Interviewer: The target is an HTH arsR-type domain-containing protein: MSKSEAGLKLLPVIEQGCCAPLAAEPLSSEQSVDLAKAFKALGDPVRLRLLSLITSAQGESCVCDLTAAFDLTGPTISHHLKVLREAGLVGSERRGTWVYYWPRTETLSQLSGLLSAPGLVPGS

The starting nanobody, numbered sequentially along its chain, is: QLQLVESGGGLVQAGGSMRLSCAASRNSGDYAMGWHRQAPGKQRELVAKILASRIYYADSVKGRFTISRDNTKNTVYLQMNSLKVEDTAVYYCAAFNFSTDEEYWGQGTQVTVSS

Here is the predicted structure of the unmutated complex.
Amino acid sequence: MSKSEAGLKLLPVIEQGCCAPLAAEPLSSEQSVDLAKAFKALGDPVRLRLLSLITSAQGESCVCDLTAAFDLTGPTISHHLKVLREAGLVGSERRGTWVYYWPRTETLSQLSGLLSAPGLVPGS
Amino acid sequence: QLQLVESGGGLVQAGGSMRLSCAASRNSGDYAMGWHRQAPGKQRELVAKILASRIYYADSVKGRFTISRDNTKNTVYLQMNSLKVEDTAVYYCAAFNFSTDEEYWGQGTQVTVSS
Repeated sequence: MSKSEAGLKLLPVIEQGCCAPLAAEPLSSEQSVDLAKAFKALGDPVRLRLLSLITSAQGESCVCDLTAAFDLTGPTISHHLKVLREAGLVGSERRGTWVYYWPRTETLSQLSGLLSAPGLVPGS
Repeated sequence: QLQLVESGGGLVQAGGSMRLSCAASRNSGDYAMGWHRQAPGKQRELVAKILASRIYYADSVKGRFTISRDNTKNTVYLQMNSLKVEDTAVYYCAAFNFSTDEEYWGQGTQVTVSS
């Protein structure tokens, strides 16, 4: 029944120790700085839409498909993708001519858990 | 360095057609290529762009303008049909590489649409 992964606990423990839900524990100063970067990256309509395109794609997204979705210049789209990547929300890799993007699901799960309020919903 | 030279601009009557060319000084197949325009007293705006086989048009030109590229000539074209006086602007060719963040611009070509 129990499957021990004692040698691989670093990632789950780090995620659990990093960011308890807001309802459970106030953020430290350092946590606030790091988390604000992620929320600032999401606080833009272009970046939110880019993230949704990347996350909803089956597999990885080619930059060519992403750029075709917007009335924006290449440098502007590249800047937005860089902001998402530096915030840890997406990964990227150059493969020959094209750059490919994928969601970093660990980061997204951490943000979702941070904002959860399970004890605040009546009858749940 | 990549150099871009626009040609084909000039004076044309409203309702007419014109084809712009943007010749690149070397292989530009890896670049997103685009046409922008700037009318007097207005901000520069994206008109059309092409990367690989994906194409985008601004709403104001959709159905009237066609972007295409010929990789054997390192040239991008903008075919402009059903021209309106509002299309009067300096048209700029631009190239951008998403892998290197390199950006290049041409010096522009004037398109004037008379009524």

Designer: All structures and binding outcomes here are computed predictions, with no experimental measurements behind them.

Interviewer: Does Y56K+S99W make the binder stick better to the target?

Designer: No, predicted binding stays roughly where it was. In CDR2, K56 keeps the tyrosine's contacts with target F70 and D71, adds A68 and forms a salt bridge with D71. In CDR3, W99 reaches target V99 as well as R94. Binder D30 trades its hydrogen bond to target T97 for a salt bridge with R94, and binder A52 meets target C64. These contacts bring no net gain, so the start remains the parent sequence, on which the next mutant is built.

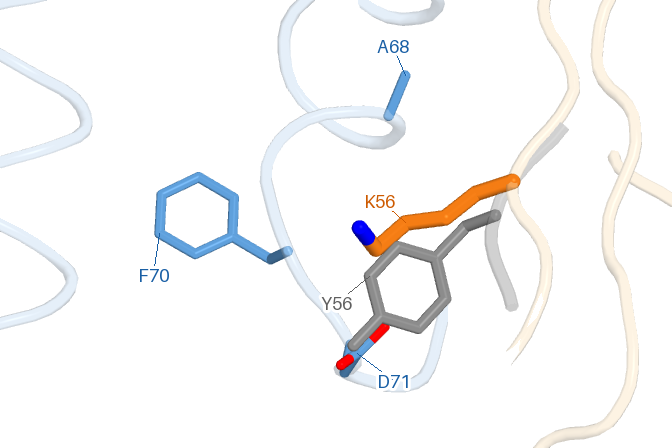
Y56K is shown beside target A68, F70 and D71, with the old side chain gray, the new one orange and target residues blue. Throughout, dashed lines are the polar contacts of just the one model drawn; some don't hold up in repeat predictions, and the text doesn't count them.

Interviewer: Is the Y56F mutant a poorer binder than the parent sequence?

Designer: No, it is predicted to be a better one, and F56 is carried forward. Both rings rest against target F70 and D71, so the contacts don't explain why removing the hydroxyl helps.

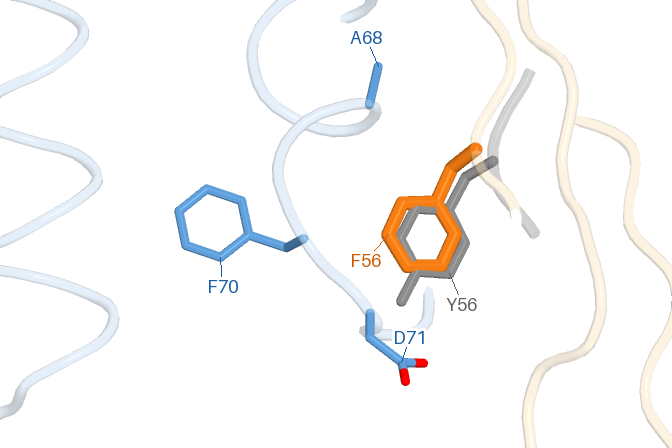
Y56F is shown with target A68, F70 and D71.

Interviewer: Does D30H+S99Y impair binding?

Designer: No, modelled binding is left intact, though neither swap is kept. In CDR1, H30 still touches target T97 but lacks the aspartate's hydrogen bond. Binder Y99 stays against target R94 and loses the serine's bond to the T97 backbone. Those hydrogen bonds seem dispensable, or the larger side chains compensate.

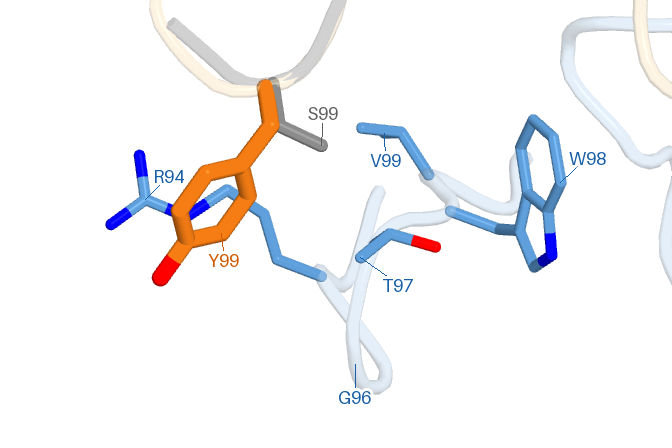
S99Y is shown with target R94, T97, W98 and V99.

Interviewer: Does A52W render the binder less effective?

Designer: Yes, it is predicted to bind less effectively, so A52 stays. This CDR2 alanine lies against target W98, while tryptophan also reaches C62 and C64. Despite that added contact, the site may accommodate a bulky ring poorly.

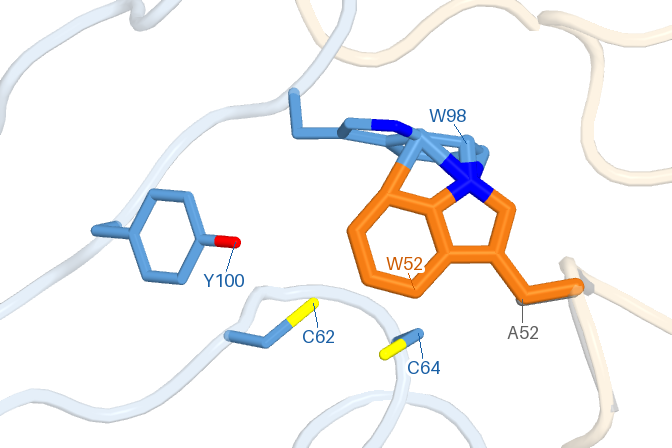
A52W is shown with target C62, C64, W98 and Y100.

Interviewer: Does L51W+F98V undermine what the parent sequence already does well?

Designer: Yes, it severely undermines predicted binding and is dropped. In the parent sequence, L51 of CDR2 nestles against target V63, C64 and W98, while F98 of CDR3 spans target V63, T67, G74, I77 and S78. The mutant cannot be placed reliably on the target. Crowding at 51 or lost packing at 98 could be responsible, but this pair cannot separate them.

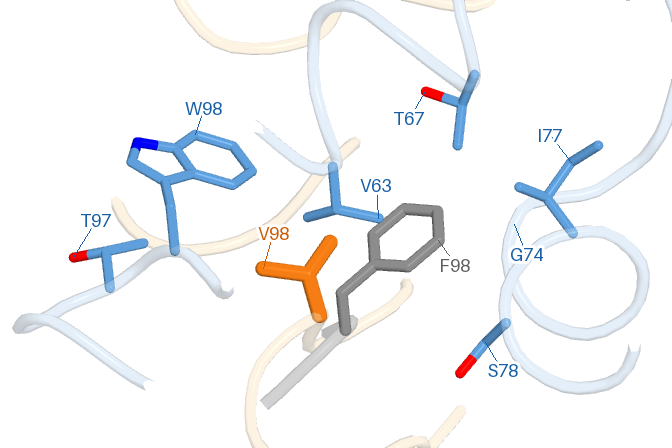
F98V is shown with target V63, T67, G74, I77 and S78.

Interviewer: Does F98H make the binder stick better?

Designer: No, predicted binding is far worse, and binder F98 stays. Its broad contact with the target helices, including V63 and I77, gives way to an uncertain pose. Histidine is also a flat ring, but smaller and more polar, which suggests that this patch needs a substantial hydrophobic side chain.

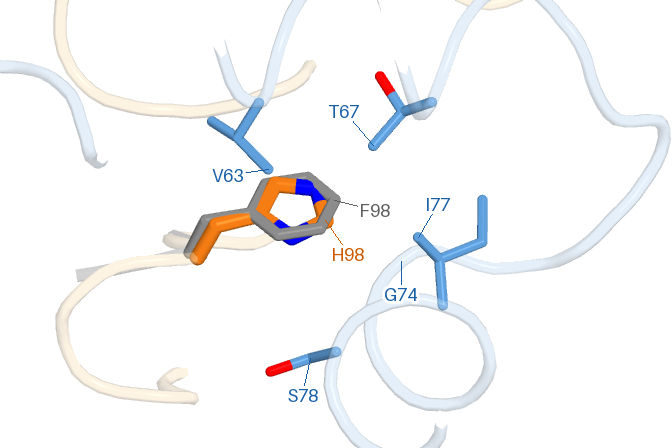
F98H is shown with target V63, T67, G74, I77 and S78.

Interviewer: Is the K49R mutant a poorer binder?

Designer: Yes, far poorer in the prediction, so the lysine is retained. From CDR2, K49 donates hydrogen bonds to the backbone of target T67, F70 and L72, and to the T67 side chain. Arginine preserves the charge yet yields no dependable pose. Its broad, flat tip probably cannot fit where lysine's compact amino group sits.

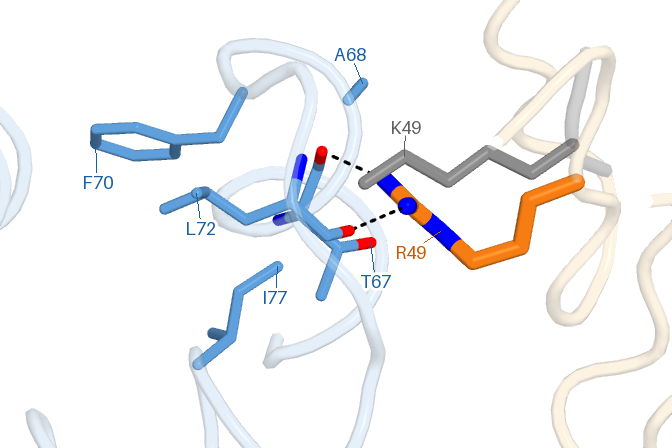
K49R is shown with target T67, A68, F70, L72 and I77.

Interviewer: Does M33V+I55T impair binding?

Designer: No, it improves computed binding, and both swaps join the parent sequence. Position 33 in CDR1 has no lasting target contact before or after, and position 55 in CDR2 only grazes target A68 either way. The contacts don't explain the gain, and neither swap can be credited alone.

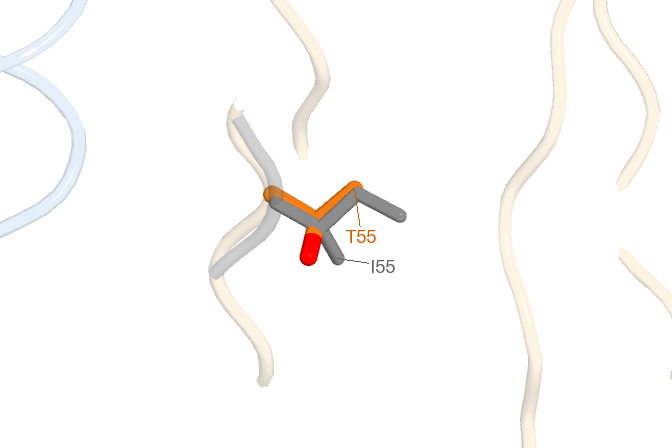
I55T is shown with no target residue close enough to draw.

Interviewer: Does D30G render the binder less effective?

Designer: No, it is expected to be about equally effective, and D30 stays. The aspartate leans on target T97, whereas glycine only brushes T97 and W98, so that packing appears to contribute little.

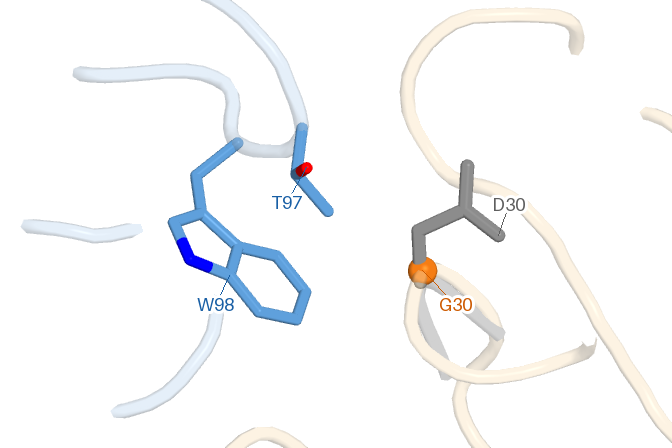
D30G is shown with target T97 and W98.

Interviewer: Does D101P+E103Q undermine the parent sequence's hold on the target?

Designer: Yes, predicted binding weakens, and these CDR3 swaps are discarded. Proline loses the hydrogen bond from binder D101 to target S78, while Q103 still rests on target P75. The missing bond, a more constrained loop or the loss of negative charge could each contribute.

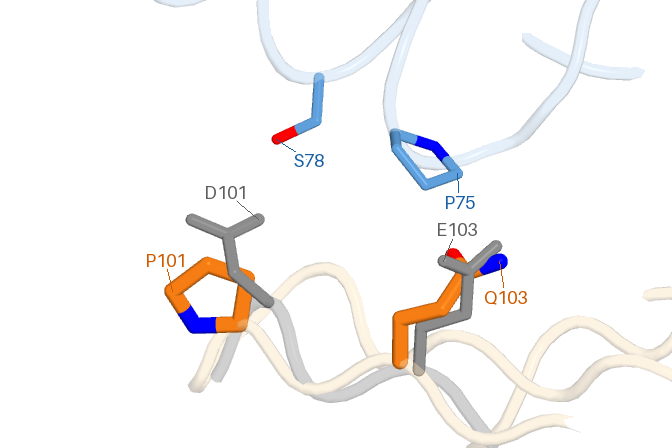
D101P+E103Q is shown with target P75 and S78.

Interviewer: Does K49Q make the binder stick better?

Designer: No, it makes modelled binding far worse, so K49 stays. Lysine's bonds to target T67, F70 and L72 are replaced by no convincing arrangement. Glutamine can donate hydrogen bonds, but it is shorter and neutral, probably a poor match for the clustered backbone oxygens.

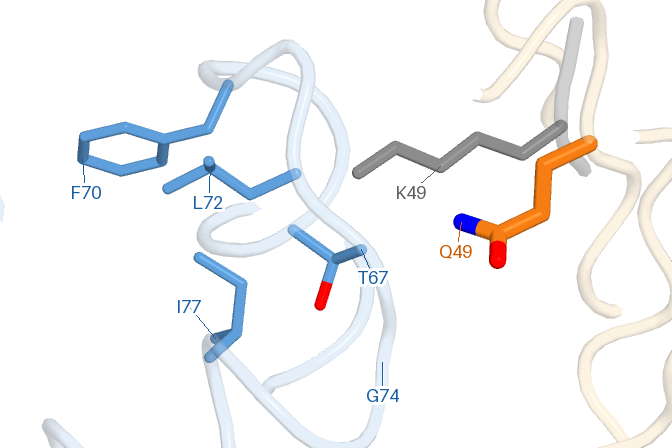
K49Q is shown with target T67, F70, L72, G74 and I77.

Interviewer: Is the K49S mutant a poorer binder than the parent sequence?

Designer: Yes, it is predicted to be much poorer and is set aside. Its placement is unreliable, and serine is presumably too short to reach the target backbone that lysine holds. Together with arginine and glutamine, it suggests that this site needs charge, reach and shape all at once.

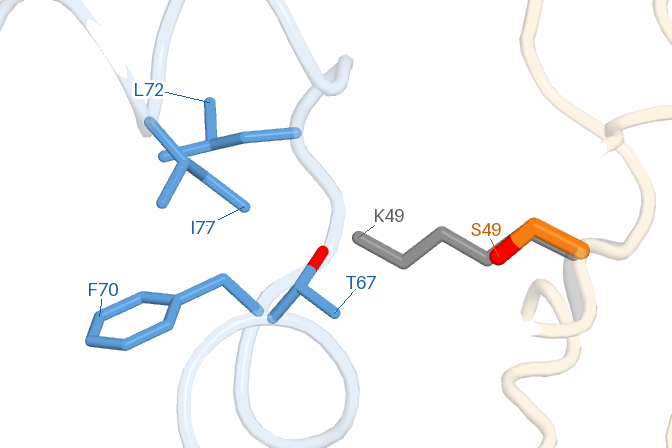
K49S is laid onto the earlier design's pose, beside target T67, F70, L72 and I77.

Interviewer: Does F56N impair binding?

Designer: No, predicted binding is about unchanged, and F56 remains. The ring touches target A68, F70 and D71, whereas asparagine keeps only A68 and hydrogen-bonds to its backbone. That bond may offset the lost packing, so an aromatic ring does not seem essential here.

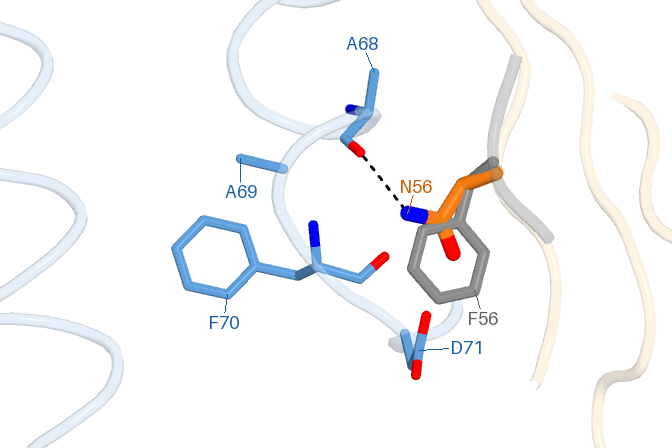
F56N is shown with target A68, A69, F70 and D71.

Interviewer: Does D30E+S99T render the binder less effective?

Designer: No, it is computed to bind more effectively, and both swaps are kept. Where binder D30 rests on target T97, the longer E30 forms a salt bridge with target R94. Binder T99 touches R94 just as serine does. The bridge is a plausible cause, though this pair alone cannot establish it.

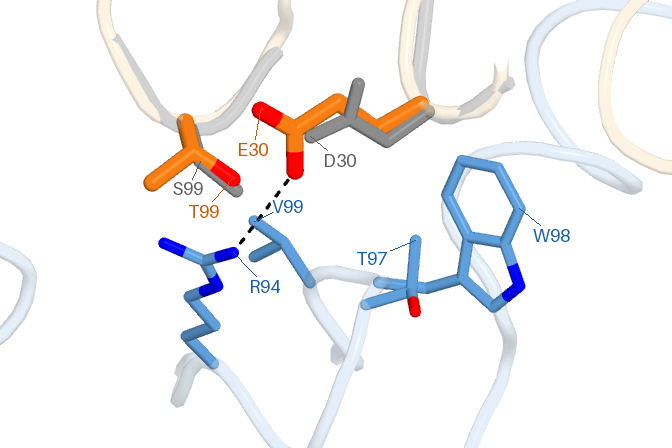
D30E+S99T is shown with target R94, T97, W98 and V99.

Interviewer: Does T99S undermine what this parent sequence does well?

Designer: No, it keeps pace in the prediction, and T99 stays. Either side chain lies against target R94. Since restoring serine costs little, the preceding gain most likely comes from D30E.

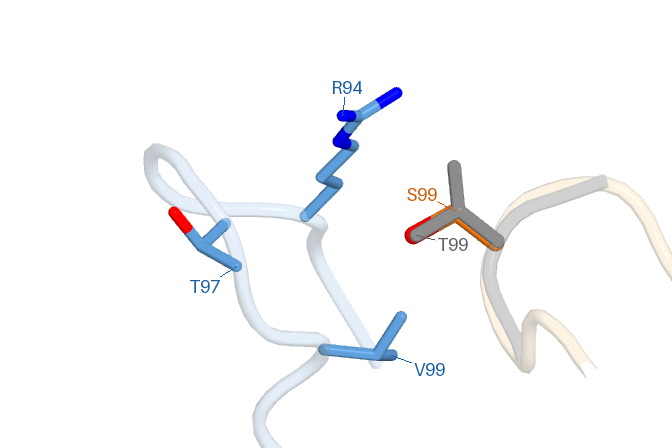
T99S is shown with target R94, T97 and V99.

Interviewer: Does K49Q+A52I make the binder stick better?

Designer: No, predicted binding is far worse, and neither swap is kept. The parent sequence has K49 bonded to the target backbone and A52 against target C64 and W98, while the mutant has no trustworthy pose. K49Q alone is similarly damaging, so this says little about isoleucine at 52.

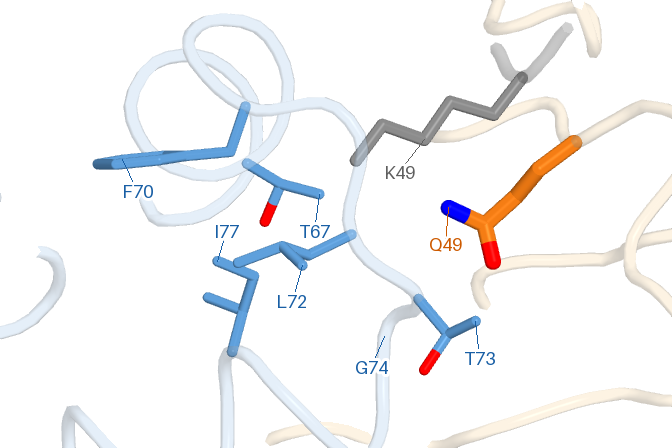
K49Q is shown with target T67, F70, L72, T73, G74 and I77.

Interviewer: Is the F96W mutant a poorer binder?

Designer: Yes, it is modelled as poorer, so F96 stays in CDR3. Tryptophan retains the packing against target G74, P75 and S78 and adds hydrogen bonds to the G74 backbone and to S78. However, binder D101 loses its own bond to target S78. The larger ring may disturb a neighbour that serves the interface better.

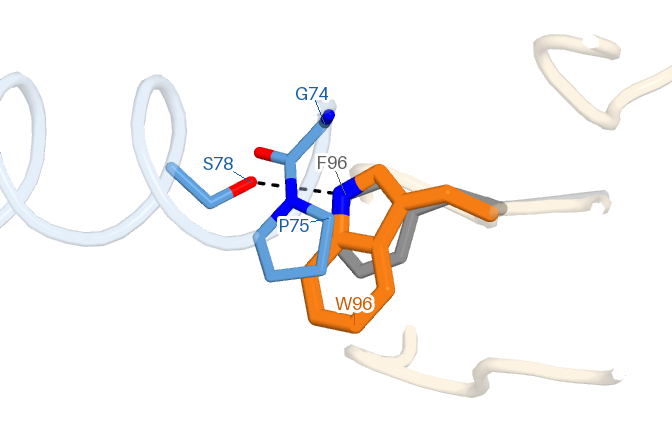
F96W is shown with target G74, P75 and S78.

Interviewer: Does A32E impair binding?

Designer: No, it improves predicted binding and is kept. This CDR1 alanine makes no stable target contact, whereas glutamate reaches target T67, packing against it and forming a hydrogen bond. Meanwhile, binder framework residue L46 gains contact with target D71, and binder L51 loses target V63. The new polar contact probably helps, although those shifts may also matter.

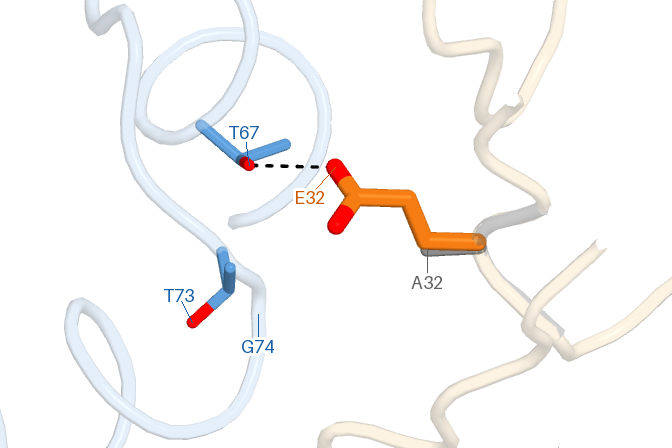
A32E is shown with target T67, T73 and G74.

Interviewer: Which design comes out best overall?

Designer: The one carrying D30E+A32E+M33V+I55T+Y56F+S99T, which has a confidently modelled interface and is predicted to bind far better than the start. Its sequence is: QLQLVESGGGLVQAGGSMRLSCAASRNSGEYEVGWHRQAPGKQRELVAKILASRTFYADSVKGRFTISRDNTKNTVYLQMNSLKVEDTAVYYCAAFNFTTDEEYWGQGTQVTVSS

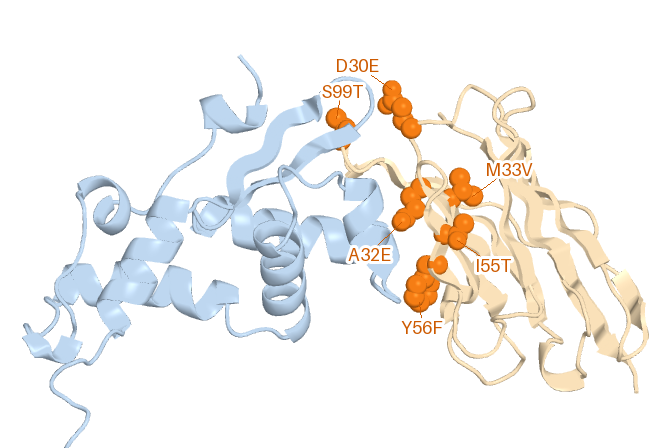
The whole final complex is shown with the target pale blue, the binder pale orange and side chains that differ from the start as orange spheres.

Interviewer: What does this target want from a binder?

Designer: The predictions most strongly favor lysine at binder position 49, bonding to the backbone of target T67, F70 and L72, and phenylalanine at binder position 98, covering the patch around target V63 and I77. They also favor binder F96 and D101 beside target S78, and a small residue at 52, which lies with binder L51 against target C64 and W98.

Glutamates are favored at binder positions 30 and 32, reaching target R94 and T67 respectively. Phenylalanine or asparagine serves at binder position 56, position 99 appears tolerant, and V33 with T55 helps for reasons the contacts leave open. The predictions argue against replacing binder K49, putting a smaller or polar residue at 98, placing tryptophan at 52 or 96, or introducing D101P+E103Q.